A helical minibinder against a bacterial ferritin-like protein

The target was a bacterial ferritin-like domain-containing protein, with this sequence: MESMRDLLEHEIQDLYSVESQILEALPTMIENATDPSLRDALEDHLDATEDQKARLEEIAESLEFDVDGEKCKGMAGILKEGSESVKDAEEGAIRDAVIIASAQKVEHYEMAGYGTARSLARLLGETEAAERLEETLDEEKEADRLLTEIAESEVNRQAAAE

The starting design was a 69-residue minibinder: SPLRRNIAFARKVLLELLGAIDAYLAGDTSDETIDAVERLAARYRRRLSRVERAAEWERRRRLRRRRNQ

Co-folded model of the target and the binder:
């Protein structure tokens, strides 16, 4: 890697692998979720992820590089750990809590990646790319906030049921 | 397109919201129905925000194309 431009291209390629892996994993998470608000949030995230993947393709086209790169090992590890935990959890509230924990790790990994890519795009004067990356960054922050609200609501429901 | 996909998804959520509203107005005033109305209304509001963003980007894309001709 020889330039900040090379680094930006690498980060976008990594994010493209991230989005591709999330699209493959979300349907199973949705199937395993019980709470209606959690299912809604995951379905909305699935739809958002399709847009986010398309944005990366548009950015790569505009910047004249191939969006495909190496598979992101970090996201693969997060998703594998999440899948194993969901499978081991008792169906219902416990499994929902595990799904939320796994999904929030995914969101925070994305926030780190998109934050880095957006800062590099700004440094390089790629204003349109930076705005598109920021759009996705803001979407990930909102998804994380919504999952926190759902998790805290479930804790309150369980406490009240005692 | 991104805009078309977002509009289609917003329509799907709107139809679900209308279903819950119709149930309430038809006499199902249970806590479950009220919770569904509240949940779906909030979800629909979020979908509309996404449609607005998608429309803005489509408008900017079309303006760039006209300038570049």
């Amino acid at each position: 890697m020889e330039s900040m431009r090379d680094l930006l291209e690498h980060e976008i390629q990594d994010l493209y692998s991230v989005e591709s892996q999330i699209l493959e994993a979300l349907p199973t998470m949705i199937e395993n979720a019980t709470d209606p608000s959690l299912r809604d949030a995951l379905e909305d995230h699935l739809d958002a992820t399709e847009d986010q993947k398309a944005r990366l393709e548009e950015i790569a086209e505009s910047l004249e590089f191939d969006v495909d790169g190496e598979k992101c090992k970090g996201m693969a590890g997060i998703l594998k750990e999440g899948s194993e935990s969901v499978k081991d959890a008792e169906e219902g509230a416990i499994r929902d809590a595990v799904i939320i924990a796994s999904a929030q790790k995914v969101e925070h990994y994305e926030m780190a990646g998109y934050g880095t890519a957006r800062s590099l795009a700004r440094l390089l004067g790629e204003t349109e790319a930076a705005e598109r990356l920021e759009e996705t960054l803001d979407e990930e922050k909102e998804a994380d906030r919504l999952l926190t609200e759902i998790a805290e609501s479930e804790v309150n429901r369980q406490a009240a049921a005692e | 397109s991104p805009l078309r996909r977002n509009i289609a998804f917003a329509r799907k959520v709107l139809l679900e919201l209308l279903g819950a509203i119709d149930a309430y107005l038809a006499g199902d005033t249970s806590d479950e129905t009220i919770d569904a109305v509240e949940r779906l209304a909030a979800r629909y509001r979020r979908r509309l925000s996404r449609v607005e963003r998608a429309a803005e980007w489509e408008r900017r894309r079309r303006l760039r194309r006209r300038r570049n001709q």

The site was a strongly acidic helical surface. One stretch of the target presented Asp40, Glu43, Asp44, Asp47, Glu50 and Asp51, and another Glu128, Glu131, Glu135, Glu139 and Glu142, with Arg55 and Arg132 supplying some positive charge. The binder faced it with two helices, mostly through arginines. Every structure and binding effect here was computed rather than measured. Each trial mutated the baseline, the best design so far, and was compared with it.

In the first trial, mutating arginine 5 to leucine and arginine 43 to leucine was predicted to leave the binder far behind the baseline. Arg5 had formed salt bridges with target Glu50 and Asp51, and Arg43 with target Asp40, Glu43 and Asp44. Leucine has no charge to offer these acids, and no reliable binding pose emerged.

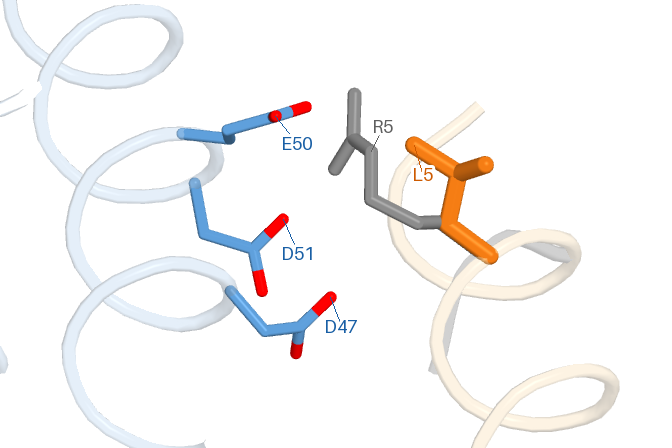
Arginine 5 to leucine, overlaid on the earlier pose near target Asp47, Glu50 and Asp51, with the old side chain gray, the new one orange and target residues blue. Only one of the repeated predictions is pictured each time, with dashes for its possible hydrogen bonds; only those that persist from model to model count as bonds in the text.

Lysine 12 to arginine with valine 37 to isoleucine seemed binding-neutral in the model. Lys12 had only grazed target Glu43, and neither new side chain held a contact. Conservative swaps away from the main contacts apparently mattered little.

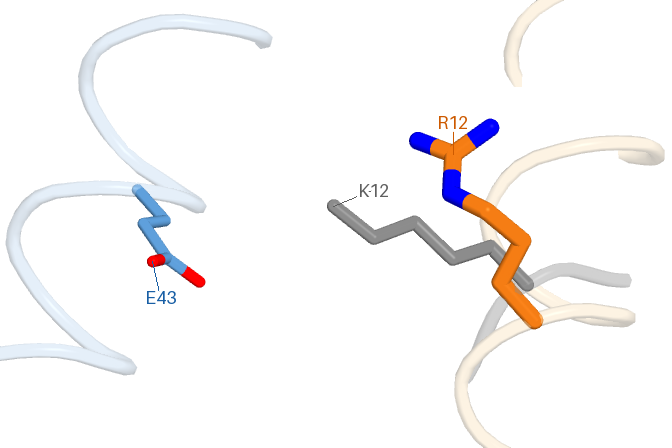
Lysine 12 to arginine, beside target Glu43.

In our computational screen, proline 2 to histidine with arginine 43 to tyrosine was predicted to weaken binding. Pro2 had merely brushed target Asp51, whereas Arg43 had engaged a cluster of acids. The pose became uncertain, plausibly because neutral tyrosine could not replace those salt bridges.

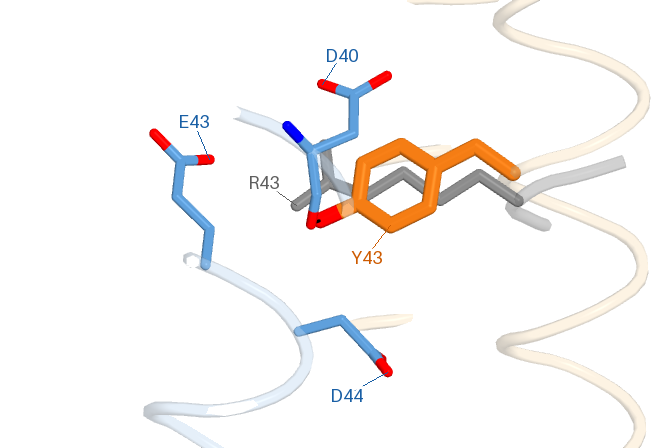
Arginine 43 to tyrosine, with target Asp40, Glu43 and Asp44.

So, arginine 5 to serine with arginine 47 to glutamate, versus the baseline: predicted binding was much weaker, with no dependable pose. Serine was too short and uncharged to stand in for Arg5. Arg47 had paired with target Asp44 and Asp47, which would probably repel a glutamate.

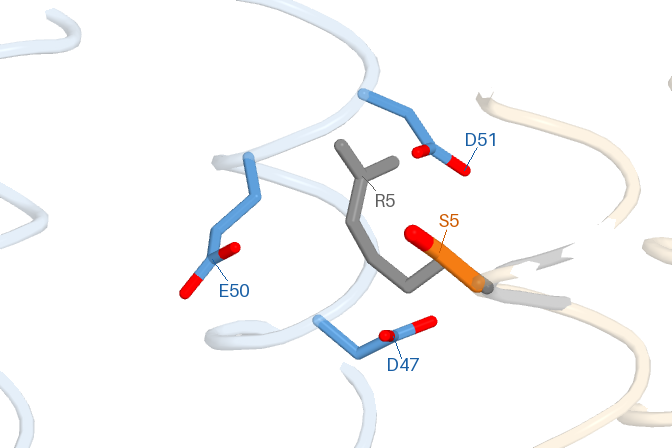
Arginine 5 to serine, overlaid on the earlier pose near target Asp47, Glu50 and Asp51.

Next came phenylalanine 9 to lysine and arginine 50 to valine, and the computed verdict was neutral. Phe9 had rested against target Glu43, Asp44 and Asp47; lysine stayed against Asp47 and added a salt bridge to Asp51. Valine gave up Arg50's bridges to target Asp51 and Glu139, but also its unfavorable closeness to target Arg55. The pose shifted, and gains and losses may have canceled.

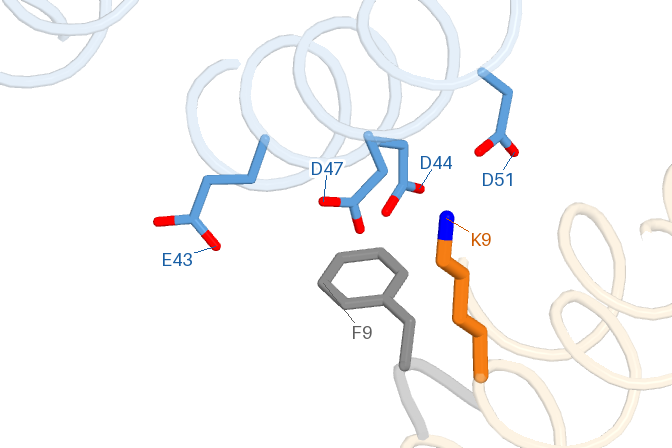
Phenylalanine 9 to lysine, with target Glu43, Asp44, Asp47 and Asp51.

Grafting arginine 47 to alanine and tryptophan 57 to arginine onto the baseline loosened its predicted grip. Alanine could not make Arg47's salt bridges, and Trp57 had lain across target Glu131, Arg132 and Glu135, hydrogen-bonding to the last. Without a trustworthy pose, the cost could not be assigned.

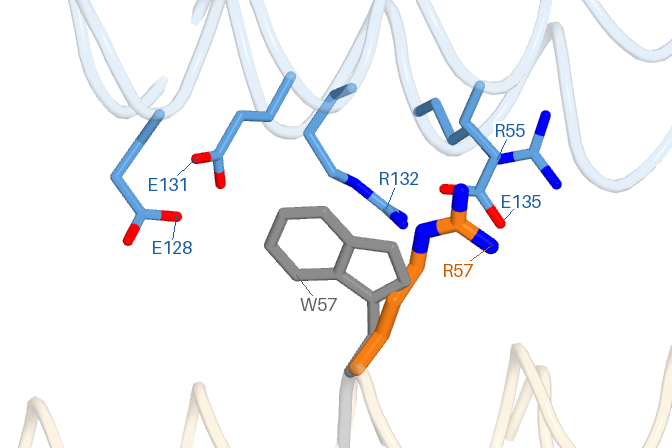
Tryptophan 57 to arginine, overlaid on the earlier pose near target Arg55, Glu128, Glu131, Arg132 and Glu135.

Arginine 43 to alanine with arginine 60 to tyrosine was expected to come out far behind the baseline. This removed both the charge in the target's Asp40 cluster and Arg60's bridge to target Glu131. The model could not place the binder with confidence.

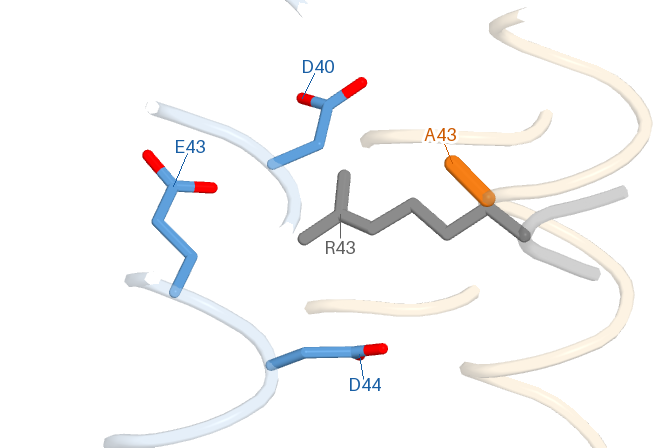
Arginine 43 to alanine, with target Asp40, Glu43 and Asp44.

Arginine 5 to tyrosine with arginine 50 to tyrosine seemed to hurt modelled binding badly, leaving the pose unresolved. Both arginines had paired with target Asp51. Since losing Arg50 had been tolerated alongside Lys9, suspicion fell on Arg5, or on leaving Asp51 without a charged partner.

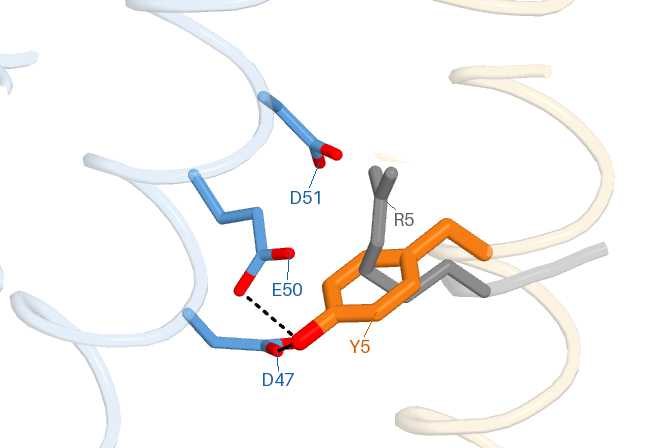
Arginine 5 to tyrosine, with target Asp47, Glu50 and Asp51.

Phenylalanine 9 to leucine with arginine 43 to asparagine was predicted to weaken binding, again without a firm pose. Leucine offered less surface than the ring it replaced. Asparagine, though polar, lacked the reach and charge that Arg43 had brought to the target's acids.

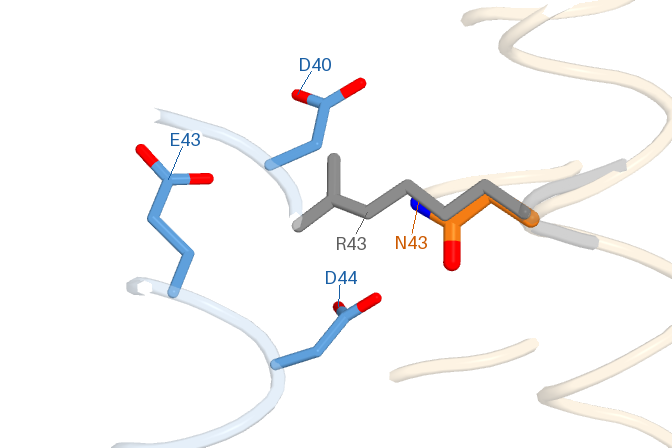
Arginine 43 to asparagine, overlaid on the earlier pose near target Asp40, Glu43 and Asp44.

Set against the baseline, arginine 60 to asparagine with arginine 64 to proline bound more weakly in the prediction, and its placement was uncertain. These arginines had bridged to target Glu131 and Glu128, respectively. Both charges went, and proline may also have disrupted the end of the binder's second helix.

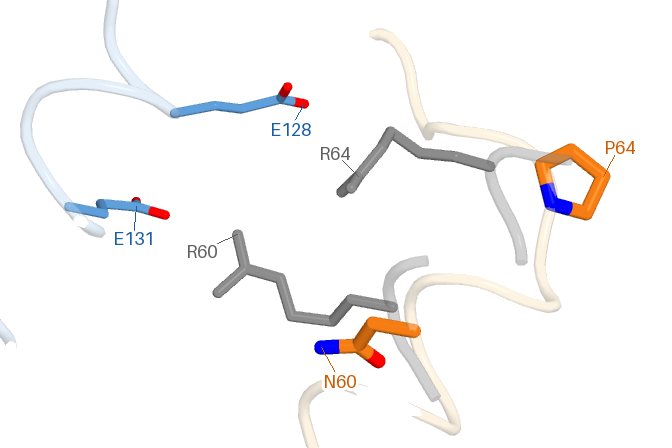
Arginine 60 to asparagine and arginine 64 to proline, with target Glu128 and Glu131.

For phenylalanine 9 to tyrosine with arginine 43 to tyrosine, the computed verdict was strongly destabilizing, with no convincing pose. Position 9 only gained a hydroxyl, while position 43 again lost its charge. Every Arg43 replacement had now fared poorly, though always in company with another mutation.

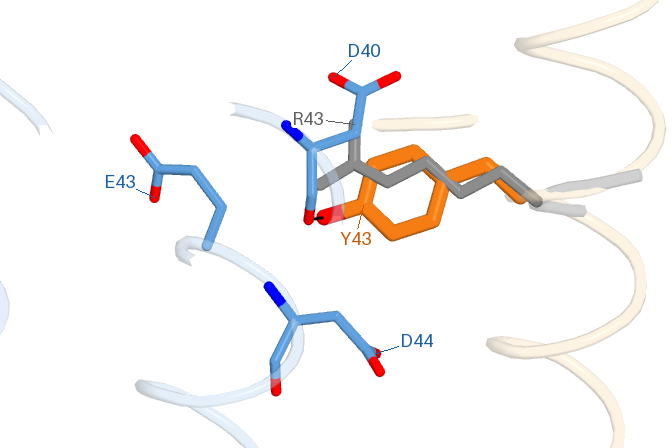
Arginine 43 to tyrosine, with target Asp40, Glu43 and Asp44.

Adding phenylalanine 9 to arginine and serine 49 to arginine improved the predicted grip. Arg9 still lay against target Asp47, but now formed salt bridges with it and with Glu50 and Asp51. Arg49 reached target Glu142, where serine had held no contact. The added charge presumably outweighed the loss of bridges from binder Arg50 and Arg53 to target Glu139 and Glu135. This pair entered the baseline.

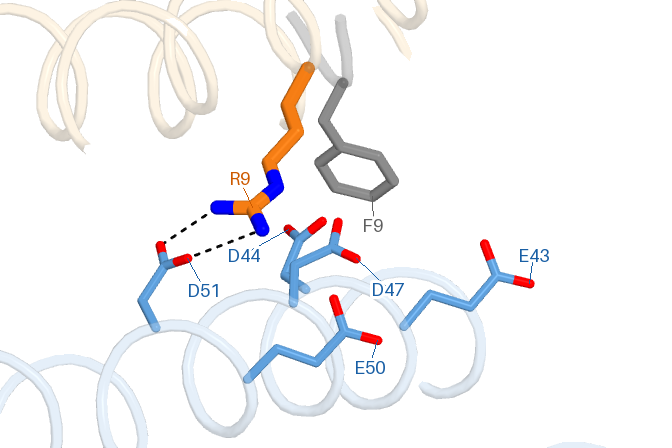
Phenylalanine 9 to arginine, with target Glu43, Asp44, Asp47, Glu50 and Asp51.

Aspartate 22 to phenylalanine with arginine 47 to alanine was expected to finish level with the new baseline. Position 22 stayed off the interface. Ala47 dropped the bridges to target Asp44 and Asp47, but binder Arg50 picked up Asp44 and Arg9 hydrogen-bonded to Asp47's backbone. Neighbors apparently covered the loss.

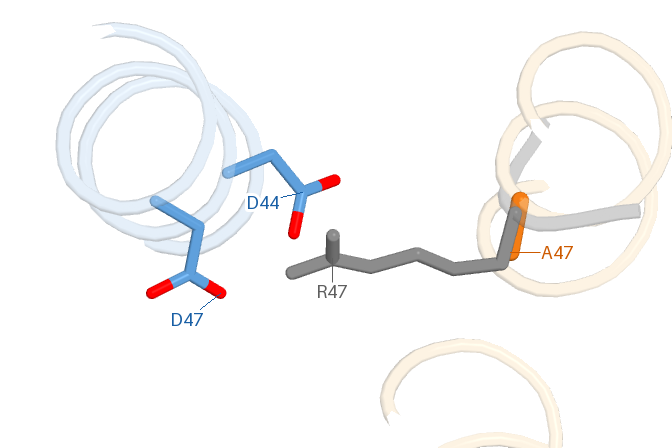
Arginine 47 to alanine, with target Asp44 and Asp47.

Arginine 9 to leucine with arginine 47 to lysine looked neutral for predicted binding. Lysine preserved the bridges to target Asp44 and Asp47. Leucine kept only the packing against Asp47, but binder Arg5 took over target Glu50, perhaps compensating.

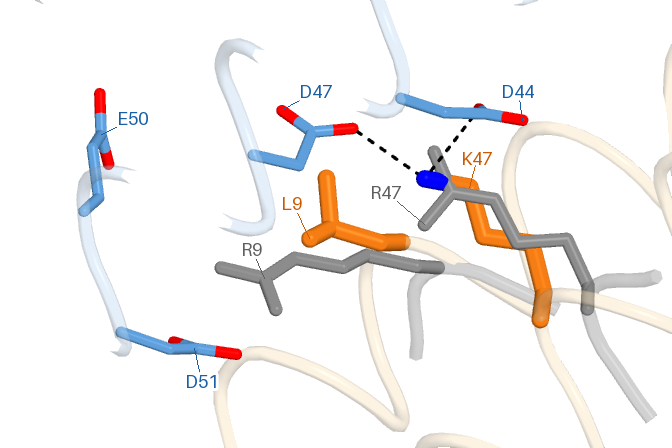
Arginine 9 to leucine and arginine 47 to lysine, with target Asp44, Asp47, Glu50 and Asp51.

In the screen, valine 13 to isoleucine with arginine 59 to leucine was predicted to weaken binding. Neither position held a target contact before or after. Binder Arg50 and Trp57 lost some packing, but the contacts gave no clear explanation.

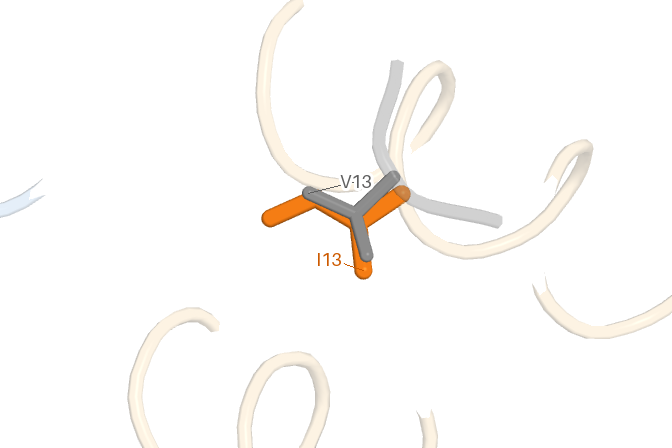
Valine 13 to isoleucine, with no target residue close enough to draw.

So, proline 2 to glutamate with tryptophan 57 to arginine, versus the baseline: the variant was predicted to bind more tightly. Where proline had held no contact, Glu2 paired with target Arg55, despite lying near target Asp51 and Glu139. Arg57 gave up tryptophan's packing on target Glu131 and bridged to Glu135, though it too approached Arg55. The new pairings seemingly outweighed the repulsions, and both mutations were carried forward.

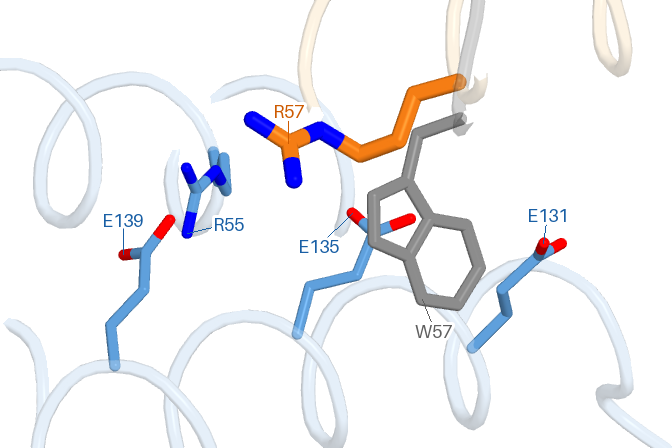
Tryptophan 57 to arginine, with target Arg55, Glu131, Glu135 and Glu139.

For arginine 47 to alanine with arginine 57 to tryptophan, the computed verdict was stabilizing. Binder Arg50 again took up target Asp44 as position 47 lost contact. The restored tryptophan traded the Glu135 bridge for packing on target Glu128 and Arg132, ending the like-charge encounter with Arg55. Binder Glu2 gained a bridge to target Arg132. Better charge matching may explain the gain, and both mutations were kept.

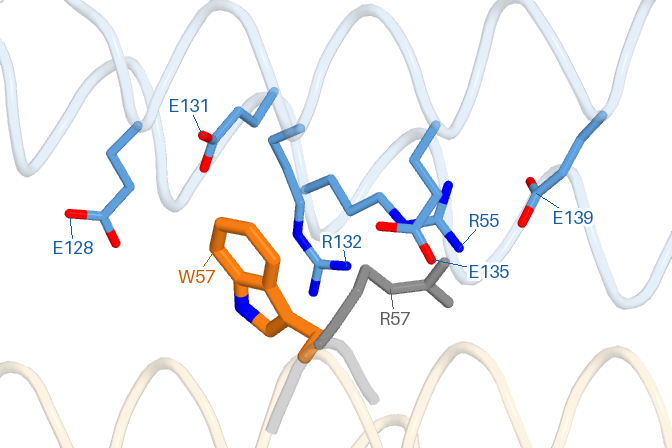
Arginine 57 to tryptophan, with target Arg55, Glu128, Glu131, Arg132, Glu135 and Glu139.

That design was the best overall, with a confidently modelled interface and far better predicted binding than the start. It differed by Glu2, Arg9, Ala47 and Arg49: SELRRNIARARKVLLELLGAIDAYLAGDTSDETIDAVERLAARYRRALRRVERAAEWERRRRLRRRRNQ

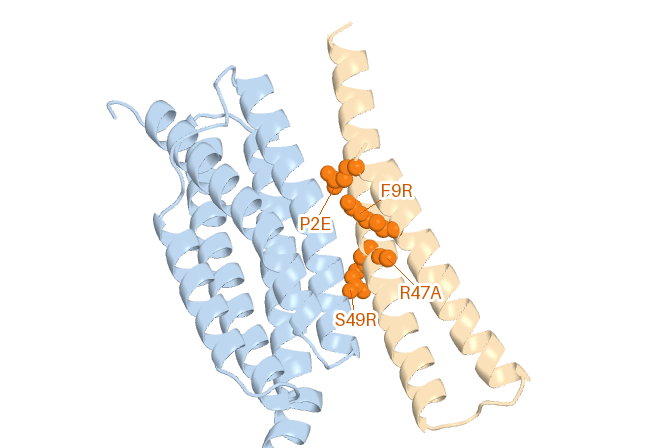
The final complex, with the target pale blue, the binder pale orange and side chains that differ from the start as orange spheres.

What did this target want? The predictions favored long, positive side chains facing its acids: binder Arg43 at target Asp40, Glu43 and Asp44, and binder Arg5 and Arg9 around target Asp51. Binder Arg39, Arg46, Arg50, Arg53, Arg60 and Arg64 extended that pairing along the second helix. The target's basic patch at Arg55 and Arg132 suited an acid at binder position 2, with tryptophan at 57 packing alongside Arg132.

Not every positive charge was needed. Position 47 accepted alanine when neighbors covered for it, position 9 tolerated leucine, and Arg49 held no steady contact in the final model. Because mutations came in pairs, individual credit remained an inference. The predictions argued most consistently against uncharged replacements at binder positions 5 and 43, and more tentatively against an acid at 47 or stripping the arginines from 60 and 64.